Engineer: The target is the phage integrase SAM-like domain-containing protein from Flavobacterium saccharophilum.

Target sequence: MPSILKIYFYLKSEKVNRKDESPVYARLWHEQNSITIATGQYISKERWDFTDKLRTALRIGKEKELRKSLDNFELEIKNIFYGSFFRGHDFSLTKLKNEFIGKKNKERNHCSIDSANQY

Starting binder: SRAVRSLNYWMPKLHDVYDIDYDGMDRAEDLLEDYQNGLTGPEARRRRAAALRNAIRAAERHEREAKDNPEAQYVLREVKKALEGILAEVEQ

Folding the sequences together gives this model.
Amino acid sequence: MPSILKIYFYLKSEKVNRKDESPVYARLWHEQNSITIATGQYISKERWDFTDKLRTALRIGKEKELRKSLDNFELEIKNIFYGSFFRGHDFSLTKLKNEFIGKKNKERNHCSIDSANQY
Amino acid sequence: SRAVRSLNYWMPKLHDVYDIDYDGMDRAEDLLEDYQNGLTGPEARRRRAAALRNAIRAAERHEREAKDNPEAQYVLREVKKALEGILAEVEQ
Repeated sequence: MPSILKIYFYLKSEKVNRKDESPVYARLWHEQNSITIATGQYISKERWDFTDKLRTALRIGKEKELRKSLDNFELEIKNIFYGSFFRGHDFSLTKLKNEFIGKKNKERNHCSIDSANQY
Repeated sequence: SRAVRSLNYWMPKLHDVYDIDYDGMDRAEDLLEDYQNGLTGPEARRRRAAALRNAIRAAERHEREAKDNPEAQYVLREVKKALEGILAEVEQ
């Protein structure tokens, strides 16, 4: 097992929306490279710090769902990573990110850009 | 760069052995990713250098705080070396 993917969730606390919430990002490391992916989730820095990055016993339903969403995000990323590994083609974190984003776009059934490209 | 690759080698190891709080590390790494994605210019360079200096100070502080954890101290010194190398490249 020579290659390992490390995933770490963090808050871009310098970016704050109208609700005093900041975006949660994932940083991925593989070998000597790294990349970030937006999770699409938001939380205040106060709640992020108080819950120790949602790692404590969570009492708020929204935060339980957010933790579950991050767990599912991690599982989906790992499934793409190990799927690419077994297909035997060249891997890069950029290709992983693009595949992940492409899958999320298809799940939303959003096709406006794809329709334009057919011309 | 070799210094950025060294940072990417040591940071996941740091997270495995030491629970480092955000005090500049994530910010410095984000600004390095922006640079690699073509966000350049004098203001971006200044922000990267400032963030790198903050991250170096954080690594020094965490090393002192990790007195009973020699593995974390070793990894933090390697992280600091990588950050110093990147800062030197930014300031050239």

Analyst: Every structure and outcome here is a computed prediction, not a measurement.

Engineer: The first trial is I20V/Y22F, in a binder loop. Ile20 grazes the target's Lys53, and Tyr22 has no steady partner. Is this harmful or helpful?

Analyst: Helpful, the prediction says, so both edits carry forward. Val20 still grazes Lys53, Phe22 brushes the target's Tyr8, and binder Asp19 no longer sits close to the target's Asp52. Less repulsion may contribute.

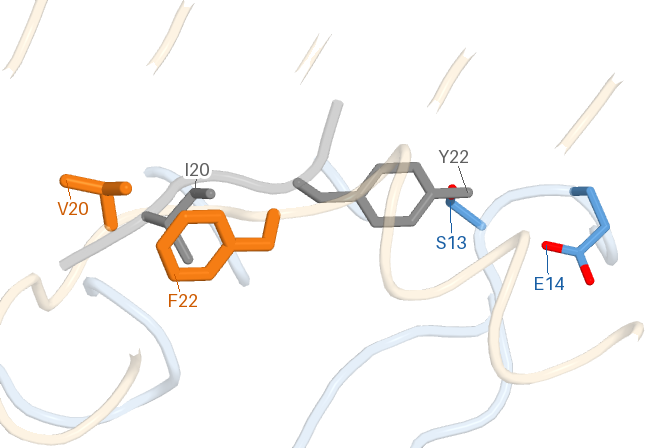
I20V/Y22F near target Ser13 and Glu14, with old side chains gray, new ones orange and target residues blue. Throughout, dashed lines are the polar contacts of just the one model drawn; the text counts only contacts that most of the models share.

Engineer: Next is H15L/D26M. In the binder's first helix, His15 rests on the target's Tyr8 and Trp29. In the second, Asp26 hydrogen-bonds to Tyr8 and touches the target's Tyr10. Could this cost some grip?

Analyst: No, the predicted grip stays about the same, and the edits are set aside. Both new residues pack more widely, but hydrogen bonds to the target's Tyr8 and Gln32 disappear, perhaps cancelling the gain.

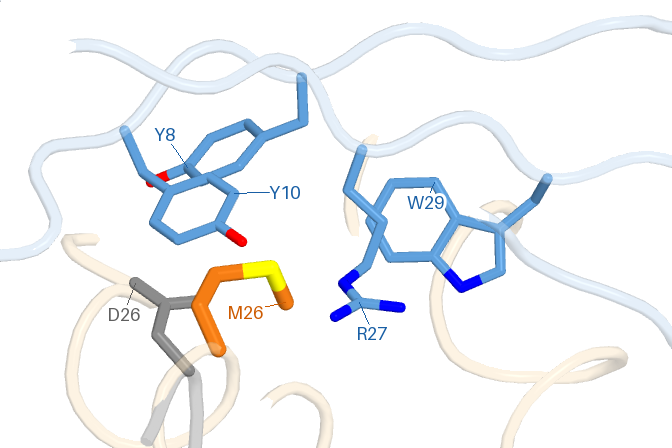
D26M with target Tyr8, Tyr10, Arg27 and Trp29.

Engineer: R5K/N8Y changes the first helix. Arg5 and Asn8 hydrogen-bond to the target's Gln32, and Asn8 also to its Ser34. Is this better, worse or the same as the best design so far?

Analyst: Far worse, as modelled, with no reliable binding arrangement. Tyrosine may be too large to replace Asn8's close hydrogen bonds, though lysine could share the blame.

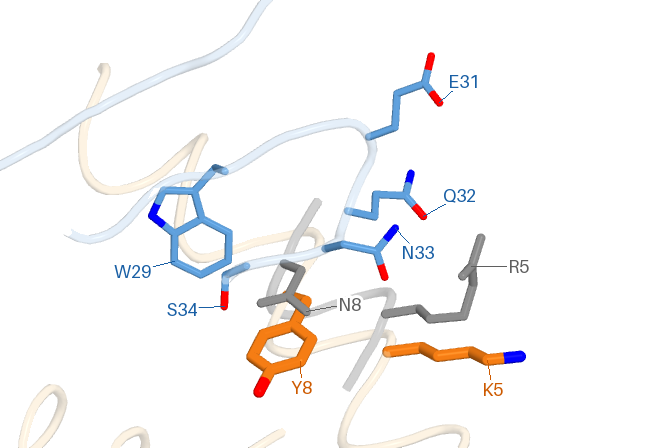
R5K/N8Y with target Trp29, Gln32 and Ser34.

Engineer: In M11L/H15F, both old residues lean on the target's Trp29. Harmful or helpful?

Analyst: Very harmful, apparently: the model cannot place the binder confidently. Branched leucine or the larger phenyl ring may fit poorly against the tryptophan.

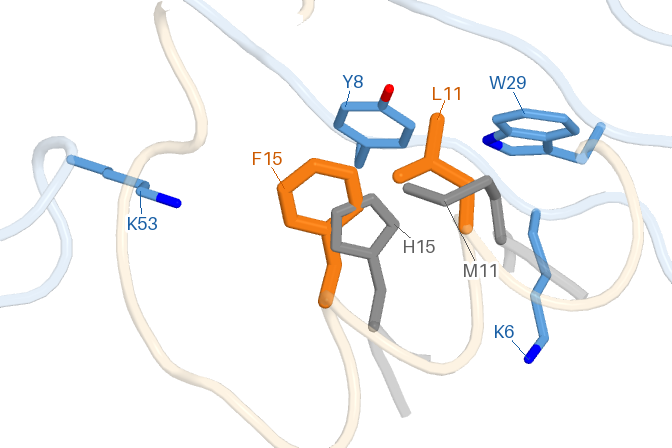
M11L/H15F with target Lys6, Tyr8 and Trp29.

Engineer: H15I/E29D alters that histidine and the second helix's Glu29, which forms a salt bridge with the target's Arg27. Could the grip suffer?

Analyst: Yes, the predicted grip loosens greatly. Both replacements keep their partners, but binder Glu33 loses contacts with the target's Arg27, Ile35 and Thr36. The shorter acid or branched isoleucine may shift the helices.

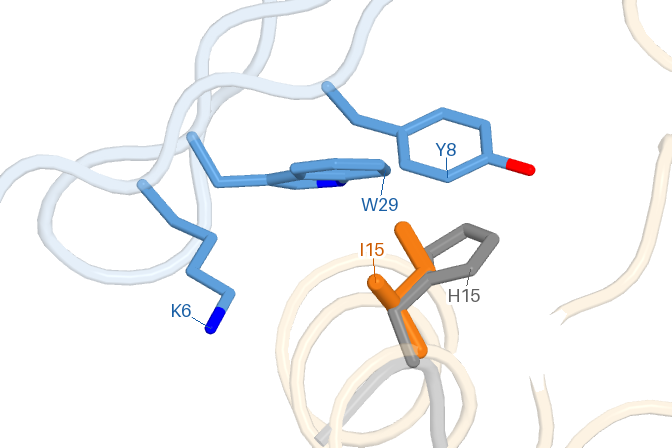
H15I with target Lys6, Tyr8 and Trp29.

Engineer: H15W/R27N changes His15, beside the target's Tyr8 and Trp29, and the binder's own Arg27, which pairs with the target's Glu14. Better, worse or the same?

Analyst: Far worse in the prediction, which finds no dependable fit. Tryptophan may crowd the target's rings, and asparagine cannot form the salt bridge.

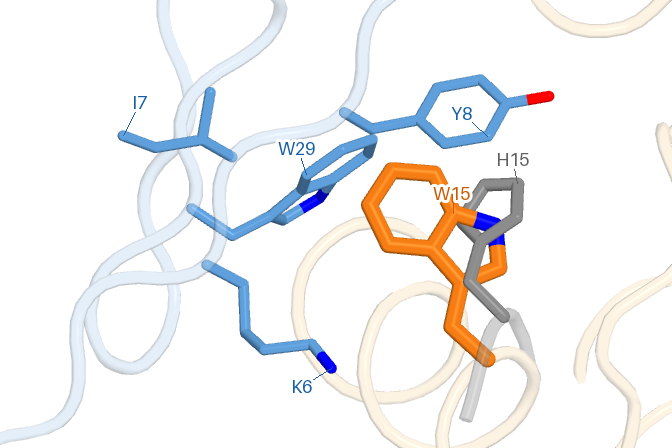
H15W with target Lys6, Tyr8 and Trp29.

Engineer: What about D19N/R27P? Loop residue Asp19 pairs with the target's Arg55, and binder Arg27 with Glu14. Harmful or helpful?

Analyst: Harmful, by the computation. Asn19 retains a hydrogen bond to Arg55, Pro27 has no steady contact, and binder Glu33 loses its salt bridge. The missing charge pairs probably matter, and proline may distort the helix.

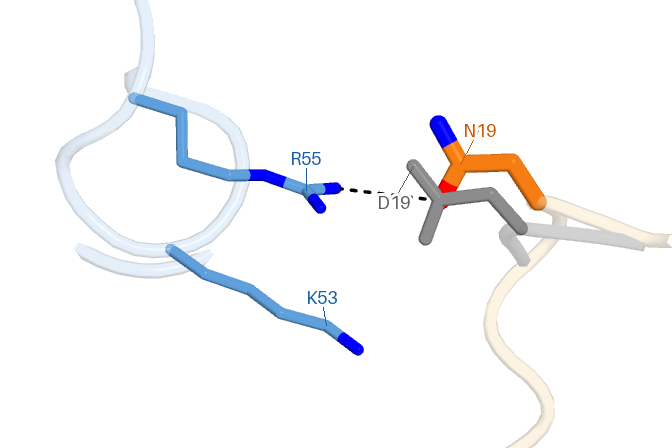
D19N with target Lys53 and Arg55.

Engineer: In P12A/R27K, the first helix's Pro12 sits against the target's Lys6 and Trp29, while binder Arg27 meets Glu14. Could this cost grip?

Analyst: Yes, a great deal is predicted to go, leaving the binder's placement uncertain. Lysine preserves the charge, so losing proline's ring against the tryptophan is a plausible, unproven cause.

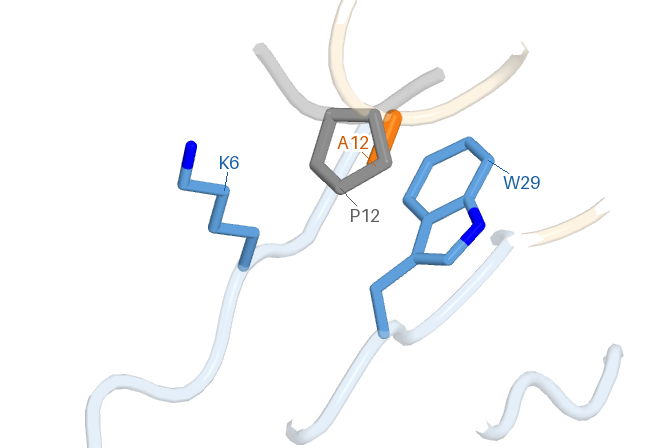
P12A with target Lys6 and Trp29.

Engineer: H15Y/E29D again changes the residues facing the target's Tyr8, Trp29 and Arg27. How does it compare with the best design so far?

Analyst: Far worse, as computed, with no trustworthy arrangement. Position 15 may lack room for larger rings, but E29D also appeared in an earlier loss.

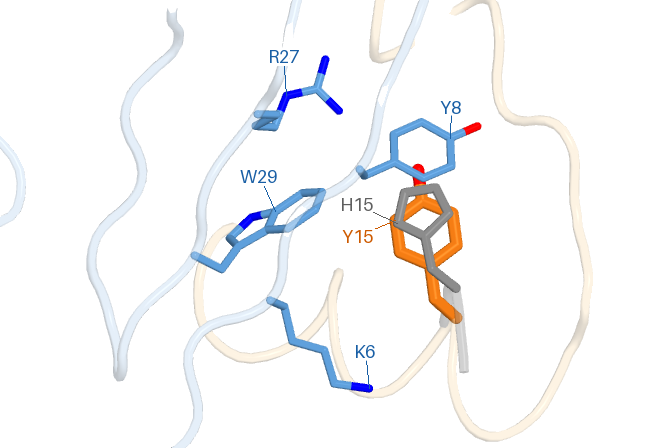
H15Y with target Tyr8, Arg27 and Trp29.

Engineer: Now D21I/E33D. Loop residue Asp21 pairs with the target's Lys45, close to its Asp49. Glu33, in the second helix, engages the target's Arg27, Ile35 and Thr36. Harmful or helpful?

Analyst: Very harmful, the model suggests. Ile21 only grazes the target's Asp52. Asp33 pairs with the target's Lys12 and Arg27 but loses the hydrogen bonds to Thr36, probably for lack of reach. Binder Arg5 also leaves Gln32.

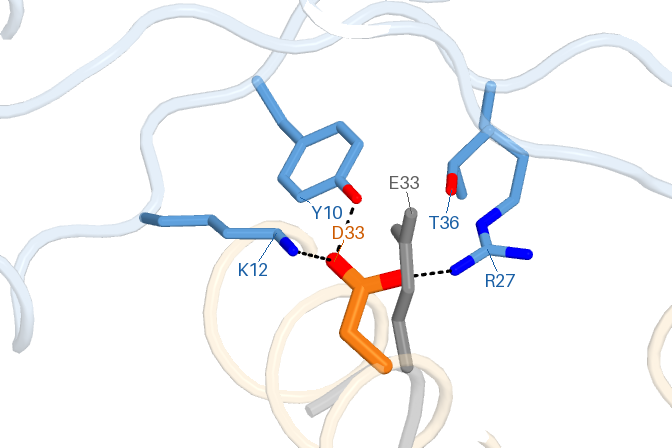
E33D with target Lys12, Arg27 and Thr36, the old binder overlaid on the new pose.

Engineer: D21T/E33M replaces those same partners of the target's Lys45, Arg27 and Thr36. Could the grip weaken?

Analyst: Yes, sharply, in a prediction that yields no convincing complex. Methionine has the length, but neither replacement has the charge that presumably suits these basic partners.

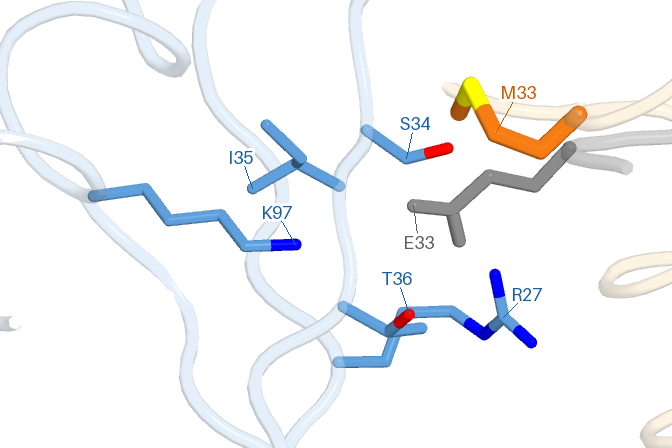
E33M with target Arg27, Ile35 and Thr36, the variant overlaid on the earlier pose.

Engineer: In D16N/F22K, the first helix's Asp16 pairs with the target's Lys6, and Phe22 brushes Tyr8. Better, worse or the same?

Analyst: Far worse, as predicted, without a reliable placement. Removing an acid and adding lysine likely both suit this positively charged surface poorly.

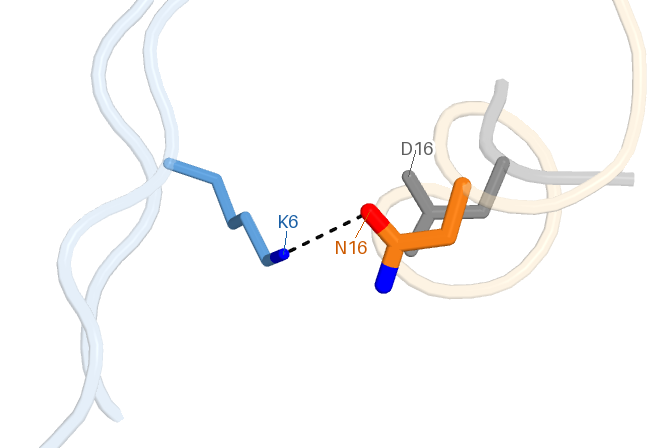
D16N with target Lys6.

Engineer: Take D26E/E29P. Asp26 contacts the target's Tyr8 and Tyr10, and Glu29 pairs with its Arg27. Harmful or helpful?

Analyst: Very harmful, apparently. Glu26 packs more widely, but Pro29 cannot keep the salt bridge, and binder Asp23 loses its own with the target's Lys45. Proline may disrupt the second helix.

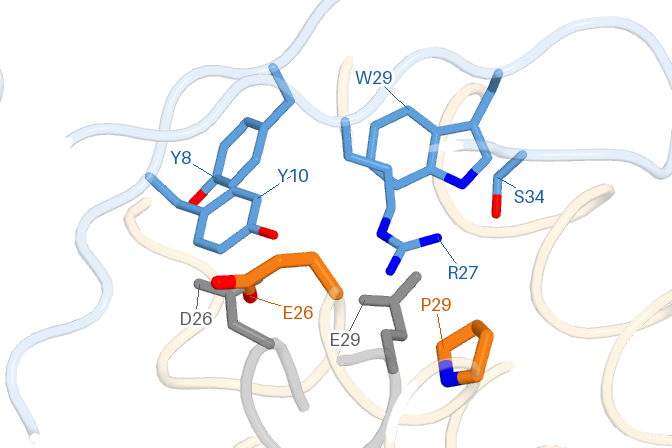
D26E/E29P with target Tyr8, Tyr10, Arg27 and Trp29.

Engineer: P12V/D23N changes Pro12, against the target's Lys6 and Trp29, and the second helix's Asp23, paired with Lys45. Could that cost grip?

Analyst: Yes, the expected loss is large, and no clear binding arrangement emerges. Valine may not match proline's shape, and another charge pair is removed.

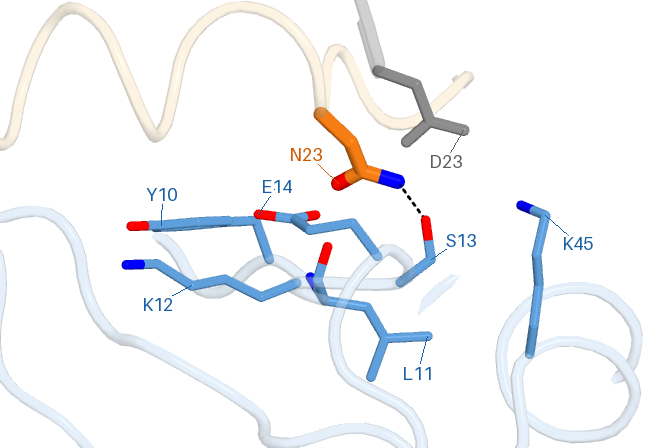
D23N with target Ser13, Glu14 and Lys45.

Engineer: D26N/Y35A lies in the second helix. Asp26 hydrogen-bonds to the target's Tyr8 and touches Tyr10, while Tyr35 has no steady partner. Better, worse or the same?

Analyst: Better, the model indicates, so both edits carry forward. Asn26 keeps Tyr10 and trades the Tyr8 bond for a backbone hydrogen bond with the target's Arg27. Binder Asp23 gains a hydrogen bond to the target's Ser13, and Ala35 makes no steady contact. A neutral residue may sit more comfortably among the aromatics, though neither edit is isolated.

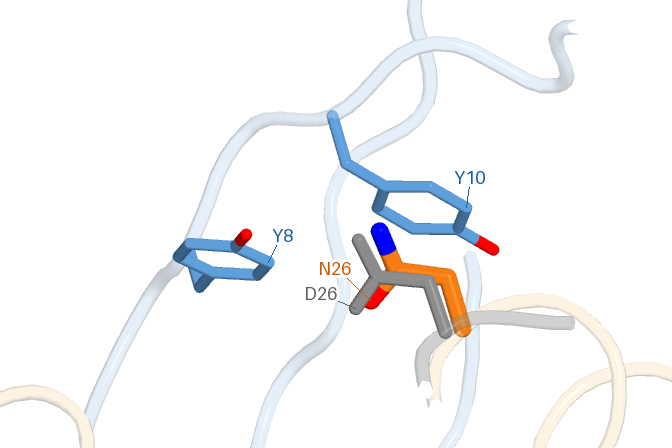
D26N with target Tyr8 and Tyr10.

Engineer: In N8Y/P12W, both old residues touch the target's Trp29, and Asn8 hydrogen-bonds to Gln32 and Ser34. Harmful or helpful?

Analyst: Very harmful in the prediction, with no credible fit. Two large rings probably crowd a surface that suits compact residues.

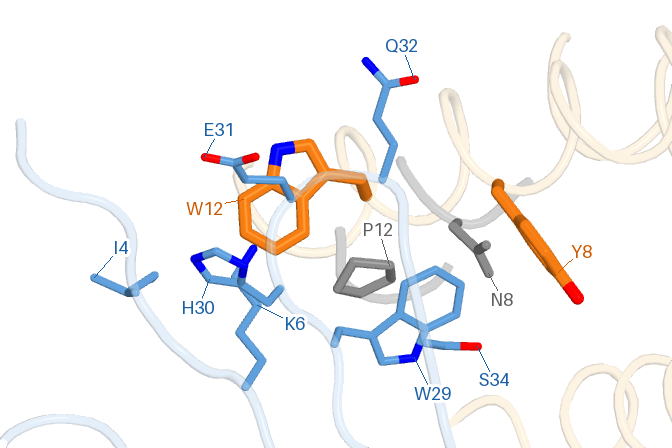
N8Y/P12W with target Lys6, Trp29, Gln32 and Ser34.

Engineer: Which design is best overall?

Analyst: The one carrying I20V/Y22F/D26N/Y35A. Its predicted binding is far better than the start's, with a confidently modelled interface.

Final sequence: SRAVRSLNYWMPKLHDVYDVDFDGMNRAEDLLEDAQNGLTGPEARRRRAAALRNAIRAAERHEREAKDNPEAQYVLREVKKALEGILAEVEQ

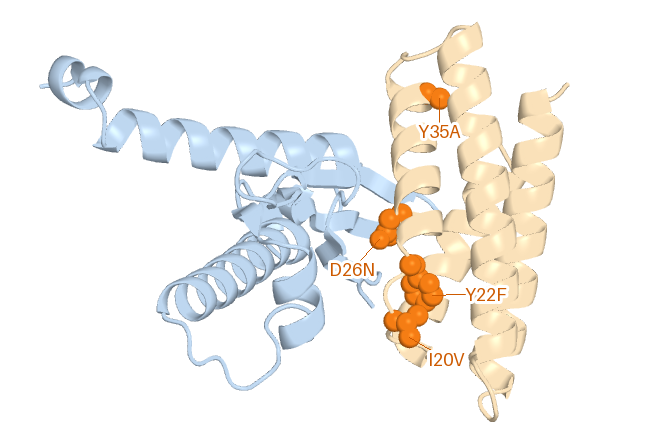
The final complex, target pale blue and binder pale orange, with changed side chains as orange spheres.

Engineer: What does this target want from a binder?

Analyst: The predictions favor a close fit over its strand residues Tyr8 and Trp29. The binder supplies compact, polar Asn8, flexible Met11, the ring of Pro12 and modestly sized His15, where leucine appears tolerable. Neutral Asn26 sits against the target's Tyr10.

Around that patch they favor matched charges: binder Asp16 for the target's Lys6, Asp19 for Lys53 and Arg55, and Asp21 and Asp23 for Lys45. Binder Glu29, Asp30 and Glu33 surround the target's Arg27, with Glu33 long enough to hydrogen-bond to Thr36, while binder Arg27 meets Glu14.

They disfavor larger rings at binder positions 8, 12 and 15, shortened glutamates, lost salt bridges and new prolines in the second helix. Since every edit comes paired, each of these preferences is an inference.